User: What surface does this minibinder cover on its target, a pyosin/cloacin translocation domain-containing protein from Gammaproteobacteria?

Target: MEASPLPALEPEDFEDCIYCFPPESGLPPLYIVFSSPYPGATILGAFSGRYYNPEKAGGPIEKLDWEEALITQDGIDLVKLHTSRFGSSDGNKTMIDRLEKILYGEMAVTDTDKRFYTHEVRELERYRRLGIADGIEPDDESETWNNTHTATLEDYRLSSDFQLLYTPEALEADAAQTQRGYK

Starting binder: GESARNRWQRAEMLRQMIARNLIAFNGGPTQEVIDKTDEFIYNLKEAAAENPDDDAVVAYMEALLRELFPGLSEEQVEEILDLVRLVLYLR

The two are predicted to dock like this:
């Protein structure tokens, strides 16, 4: 079995993106090409390197900017609302706790916090545009999540490296949650 | 509870952690190291999807790991295989 059954991305696939390989990425985008366990995917996202269906992603890709994000209680409430549809995640709890501390002046905001915050709020917007009720996760083998998550990464010109959305502590919290279940 | 989405996302995060460790253990993201890492991750996803026997998948992945990266220490091999076991647990 070859490492990738799909052809490797060519440099021209990123020709209009001088920042397709952001410094915060821990991995080259070519590494994350073709993660395709999700039904219905049709194209490869140019920035994310994820395979998805843009026609089922809750609207077209836009050019959005996470750098100017202002964290507010209303926005945190939206993050909580959206993440709750997926059930318990210690990584998400860690990030949400960070957002609350930032709101109360107890912690300085980082670029990762802004990306997580804007990502979750925008992904919720895409769910709403698909007509999915708040708090509901469709039973579609995560097709809707994959399409909206990937399109949201594309909106912000981000790769799928989870270090862009989660601090090391949050990633460690998710790993620890998994290890506790594993025994 | 936890949705299937959370399990899939955590498995993706773990596969990225495996990749980061392999790149770090082998001197950084040269094209050769990236290609071998991509091959390892691709085969893990395929084996996990096709074979429900965790021990068999771990054994297969160990053989592949040693073939692709023969310079890894025994400690490094076991660190990667521990992460593989977590990926299989989440499937």
């Amino acid at each position: 079995m070859e490492a990738s059954p799909l052809p490797a991305l060519e440099p021209e696939d990123f020709e209009d993106c001088i920042y397709c390989f952001p410094p915060e990425s821990g991995l080259p985008p070519l590494y994350i090409v073709f993660s395709s366990p999700y039904p219905g995917a049709t194209i490869l996202g140019a920035f994310s390197g994820r395979y998805y269906n843009p026609e089922k992603a809750g609207g077209p890709i836009e050019k959005l900017d996470w750098e100017e994000a202002l964290i507010t209680q209303d926005g945190i409430d939206l993050v909580k609302l959206h993440t709750s549809r997926f059930g318990s995640s210690d990584g998400n709890k860690t990030m949400i706790d960070r957002l609350e501390k930032i709101l109360y002046g107890e912690m300085a905001v980082t670029d990762t916090d802004k990306r997580f915050y804007t990502h979750e709020v925008r992904e919720l917007e895409r769910y709403r545009r698909l007509g999915i009720a708040d708090g509901i996760e469709p039973d579609d083998e995560s097709e809707t999540w994959n399409n909206t998550h990937t399109a949201t990464l594309e909106d912000y010109r981000l790769s799928s490296d989870f270090q862009l959305l989660y601090t090391p502590e949050a990633l460690e919290a998710d790993a620890a949650q998994t290890q506790r279940g594993y025994k | 509870g936890e949705s299937a989405r959370n399990r899939w996302q955590r498995a993706e995060m773990l596969r990225q952690m495996i990749a980061r460790n392999l790149i770090a253990f082998n001197g950084g993201p040269t094209q050769e190291v990236i290609d071998k890492t991509d091959e390892f991750i691709y085969n893990l996803k395929e084996a996990a999807a096709e074979n429900p026997d965790d021990d068999a998948v771990v054994a297969y992945m160990e053989a592949l790991l040693r073939e692709l990266f023969p310079g890894l220490s025994e400690e490094q091999v076991e660190e990667i295989l521990d992460l593989v076991r977590l990926v299989l647990y989440l499937r």

Model: Binder helix 1 lies across target Phe86, Trp145, Phe162 and Tyr166. Helix 2 sits near target Tyr31 and Phe34, and helix 4 meets target Thr178 and Tyr182. All structures and binding outcomes here are computed, not measured.

User: What does R15M/Q16E do? Binder Arg15 has no steady contact, and Gln16 hydrogen-bonds to the backbone of target Ser160 and Phe162.

Model: Predicted binding falls sharply. Met15 grazes target Phe34, while Glu16 keeps only the Phe162 bond and sits beside target Asp161. Charge repulsion is plausible, though neither mutation is isolated.

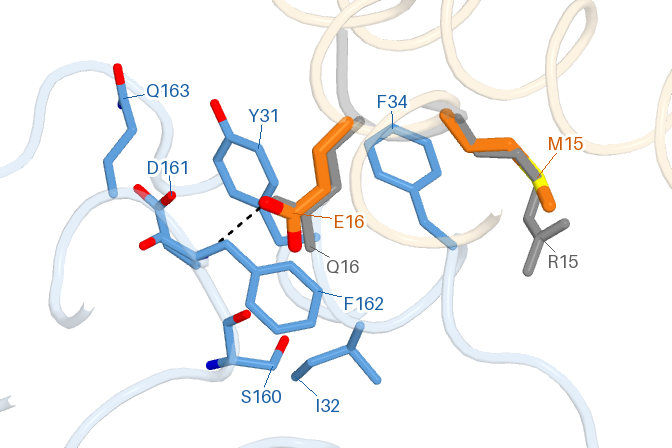
R15M/Q16E near target Phe34, Asp161 and Phe162, with old side chains gray, new ones orange and target residues blue. Only one of the repeated predictions is pictured each time, with dashes for its possible hydrogen bonds; some don't hold up in repeat predictions, and the text doesn't count them.

User: And N6M/E39P? Binder Asn6 rests on target Phe86 and bonds to the backbone of Phe86, Gly87 and Ser88; binder Glu39 brushes target Met1.

Model: That brings a large predicted loss and a shifted pose. Met6 meets target Phe86 and Ser89 without those bonds, and Pro39 has no stable contact. Lost bonds or a proline-strained helix 2 could be responsible.

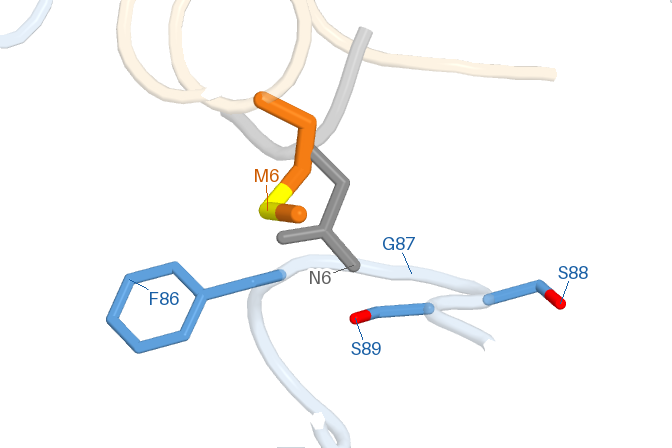
N6M beside target Phe86, Gly87, Ser88 and Ser89.

User: What about Y89I? Binder Tyr89 lies against target Thr178, Gly181 and Tyr182, bonding to Gly181's backbone.

Model: Computed binding drops steeply, and no reliable pose emerges. Isoleucine lacks the broad ring and hydroxyl that probably anchor helix 4.

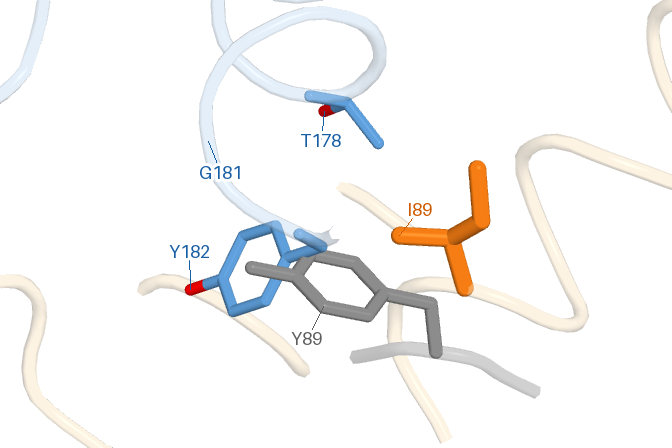
Y89I with target Thr178, Gly181 and Tyr182.

User: How does R5A fare? Binder Arg5 leans on target Phe86 and Trp145.

Model: Predicted binding is improved, making this the best design so far. Ala5 retains both contacts, and its backbone bonds to target Ser142. A small side chain may let the helix settle closer.

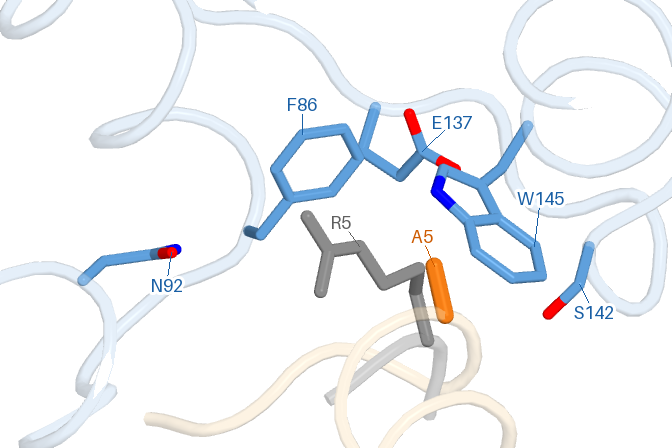
R5A among target Phe86, Ser142 and Trp145.

User: And W8R/D38E? Binder Trp8 touches target Tyr38 and Ser142; binder Asp38 touches target Ile32.

Model: Computed binding goes up, so both carry forward alongside Ala5. Arg8 keeps the Tyr38 contact, and Glu38 skims target Leu30 and Val33. Binder Arg15, Gln16 and Ala19 gain contacts with target Phe34, which may help, but neither mutation can take the credit alone.

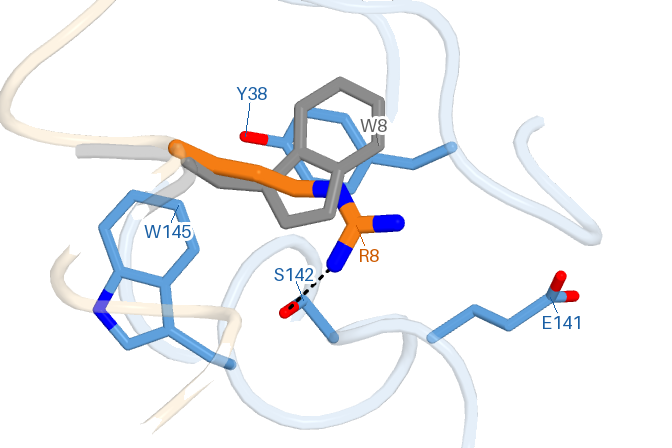
W8R near target Tyr38, Glu141 and Ser142.

User: What happens with G1A? Binder Gly1 shares a backbone hydrogen bond with target Ser88.

Model: The predicted loss is large, with no trustworthy pose. Alanine could make the same bond, so the contacts don't explain it.

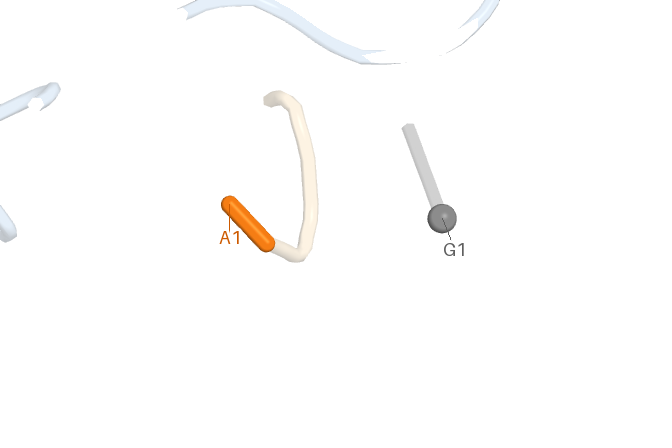
G1A laid onto the earlier design's pose, with no target residue close enough to draw.

User: What of R15K? Binder Arg15 now rests on target Phe34, bonding to its backbone and to target Ser36.

Model: Predicted binding is essentially unchanged, and arginine stays. Lys15 preserves both Phe34 interactions, suggesting the Ser36 bond is dispensable.

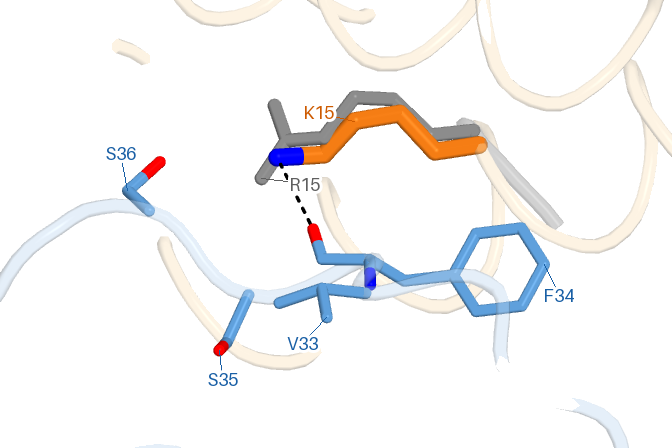
R15K beside target Phe34 and Ser36.

User: And R8H? Binder Arg8 lies against target Tyr38.

Model: It gives a predicted gain and becomes the best design so far. His8 keeps that contact while touching and hydrogen-bonding to target Ser142. Its compact polar ring seems suited to reaching both.

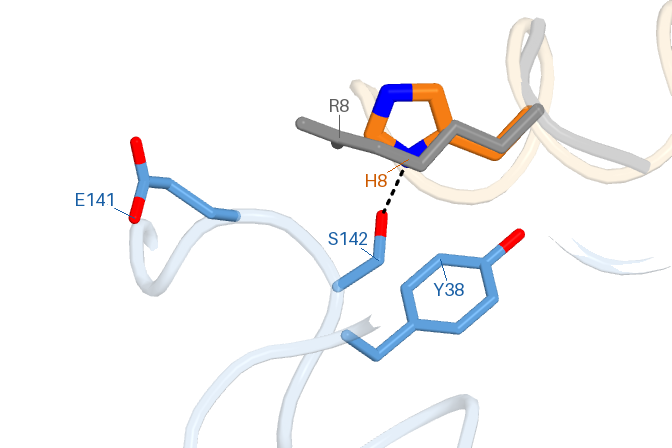
R8H with target Tyr38 and Ser142.

User: How about E12H/Q16M? Binder Glu12 touches target Ser35 and Phe162, bonds to Tyr38 and forms a salt bridge with Arg50. Binder Gln16 touches target Phe34 and bonds to the Ser160 and Phe162 backbone.

Model: Predicted binding is greatly reduced, and the pose is uncertain. Histidine lacks the negative charge, and methionine cannot replace the amide's bonds; either might be decisive.

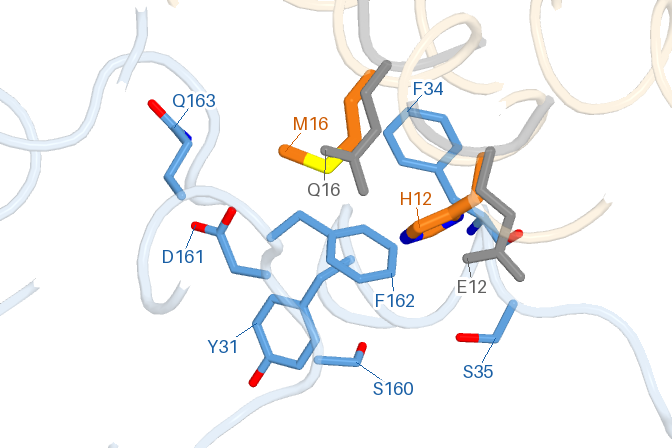
E12H/Q16M near target Ser35, Ser160 and Phe162.

User: What does K45V do? Binder Lys45 touches target Val33 and bonds to the backbone of Val33 and Ser35.

Model: Computed binding holds about level, so lysine remains. Val45 only grazes target Phe34, implying that those bonds contribute little.

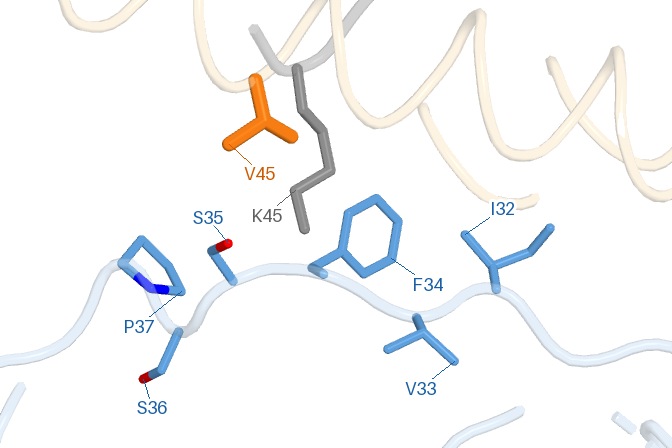
K45V beside target Val33, Phe34 and Ser35.

User: And A5E? Binder Ala5 contacts target Phe86 and Trp145, with its backbone bonded to Ser142.

Model: Computed binding goes down. Glu5 loses Trp145 and approaches target Glu137, while binder Ser3 loses some hold on target Phe86. Repulsion and bulk are likely causes, consistent with alanine also beating arginine.

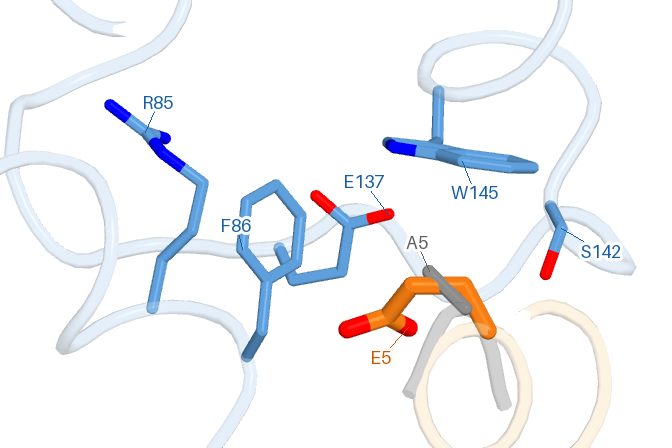
A5E among target Phe86, Glu137 and Trp145.

User: What about R10S/Q16P? Binder Arg10 touches target Asp174 and bonds to Thr178; binder Gln16 has its contacts with target Phe34, Ser160 and Phe162.

Model: A large predicted loss follows, and the pose moves. Ser10 bonds to target Asp174, but Pro16 has no lasting contact. Proline probably disrupts helix 1, although the two effects cannot be separated.

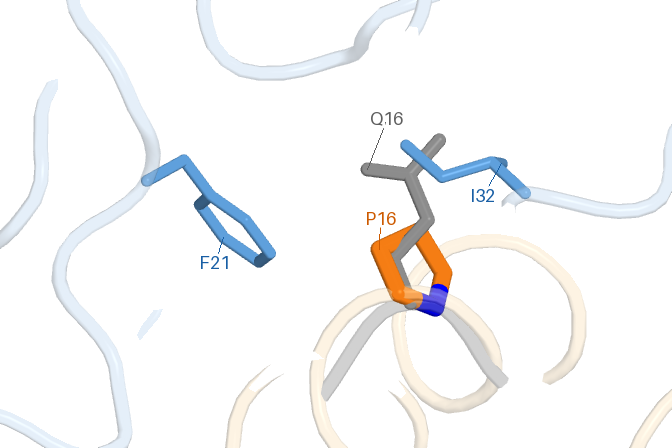
Q16P near target Phe21 and Ile32, with the old binder laid onto the new pose.

User: And M13F/R85F? Binder Met13 nestles among target Phe162, Tyr166, Leu171 and Asp174; binder Arg85 rests on target Tyr182.

Model: Predicted binding is much reduced. Phe13 keeps only target Phe162 and Leu171, and binder Phe85 scarcely reaches Tyr182. A rigid ring may fit worse than flexible methionine, but either mutation could be responsible.

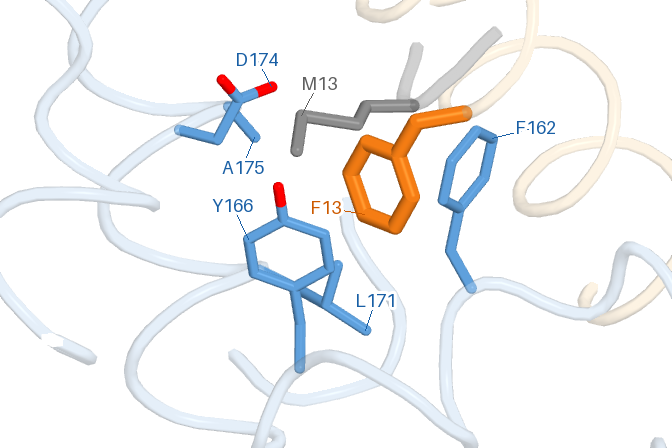
M13F among target Phe162, Tyr166, Leu171 and Asp174.

User: How does N6P fare? Binder Asn6 touches target Phe86 and bonds to the Phe86 and Ser88 backbone.

Model: The result is a predicted loss. Pro6 still touches Phe86 but lacks those bonds, and binder Ser3 loses its Phe86 contacts. Together with the Met6 variant, this suggests the amide matters.

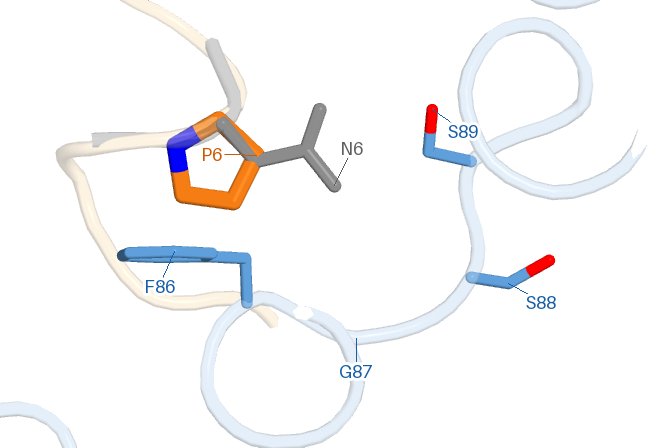
N6P beside target Phe86 and Ser88.

User: And K45T, replacing the binder lysine that bonds to the backbone of target Val33 and Ser35?

Model: Predicted binding hardly moves, and lysine is retained. Thr45 makes no consistent contact, so, as with valine, the position appears tolerant.

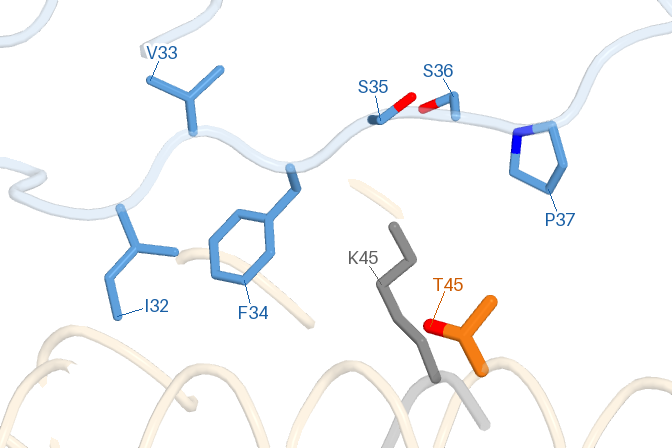
K45T near target Val33 and Ser35.

User: What about R20I? Binder Arg20 forms a salt bridge with target Asp161 and touches Gln163.

Model: Computed binding declines. Ile20 just brushes Gln163, and losing the charge pair is the likely reason.

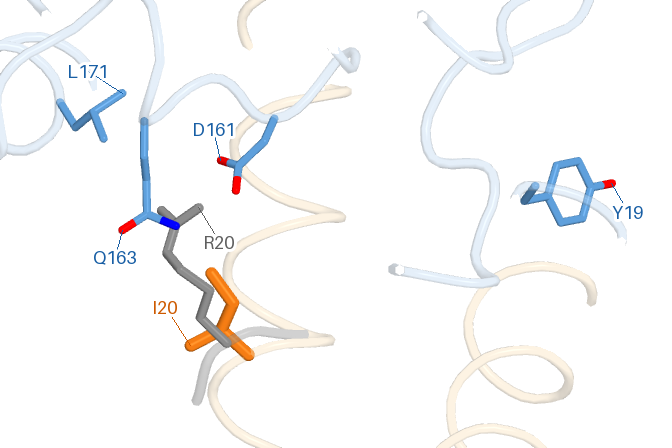
R20I with target Asp161 and Gln163.

User: Which design is best overall?

Model: The one carrying R5A/W8H/D38E, with much better predicted binding than the start and a confidently modelled interface.

Its sequence: GESAANRHQRAEMLRQMIARNLIAFNGGPTQEVIDKTEEFIYNLKEAAAENPDDDAVVAYMEALLRELFPGLSEEQVEEILDLVRLVLYLR

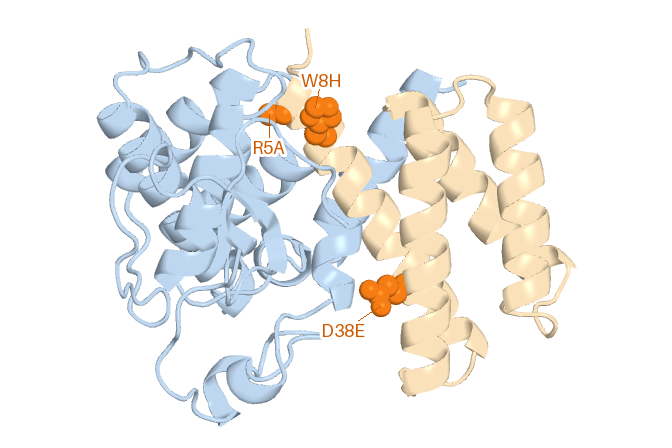
The whole final complex, target pale blue and binder pale orange, with side chains that differ from the start as orange spheres.

User: What does this target want from a binder?

Model: The predictions favor an interface carried mainly by helix 1: small Ala5 against target Phe86 and Trp145, the Asn6 amide for the neighboring backbone, polar His8 between target Tyr38 and Ser142, and positive Arg20 opposite target Asp161. On helix 4, they favor aromatic Tyr89 against target Gly181 and Tyr182.

Paired mutations give weaker support for acidic Glu12 opposite target Arg50, flexible Met13 against target Phe162 and Tyr166, and Gln16 for backbone bonding. Binder position 15 accepts arginine or lysine, and position 45 tolerates valine or threonine.

The predictions argue against replacing binder Gly1 with alanine, putting prolines in the contacting helices, and placing acidic side chains beside target Glu137 or, less certainly, Asp161.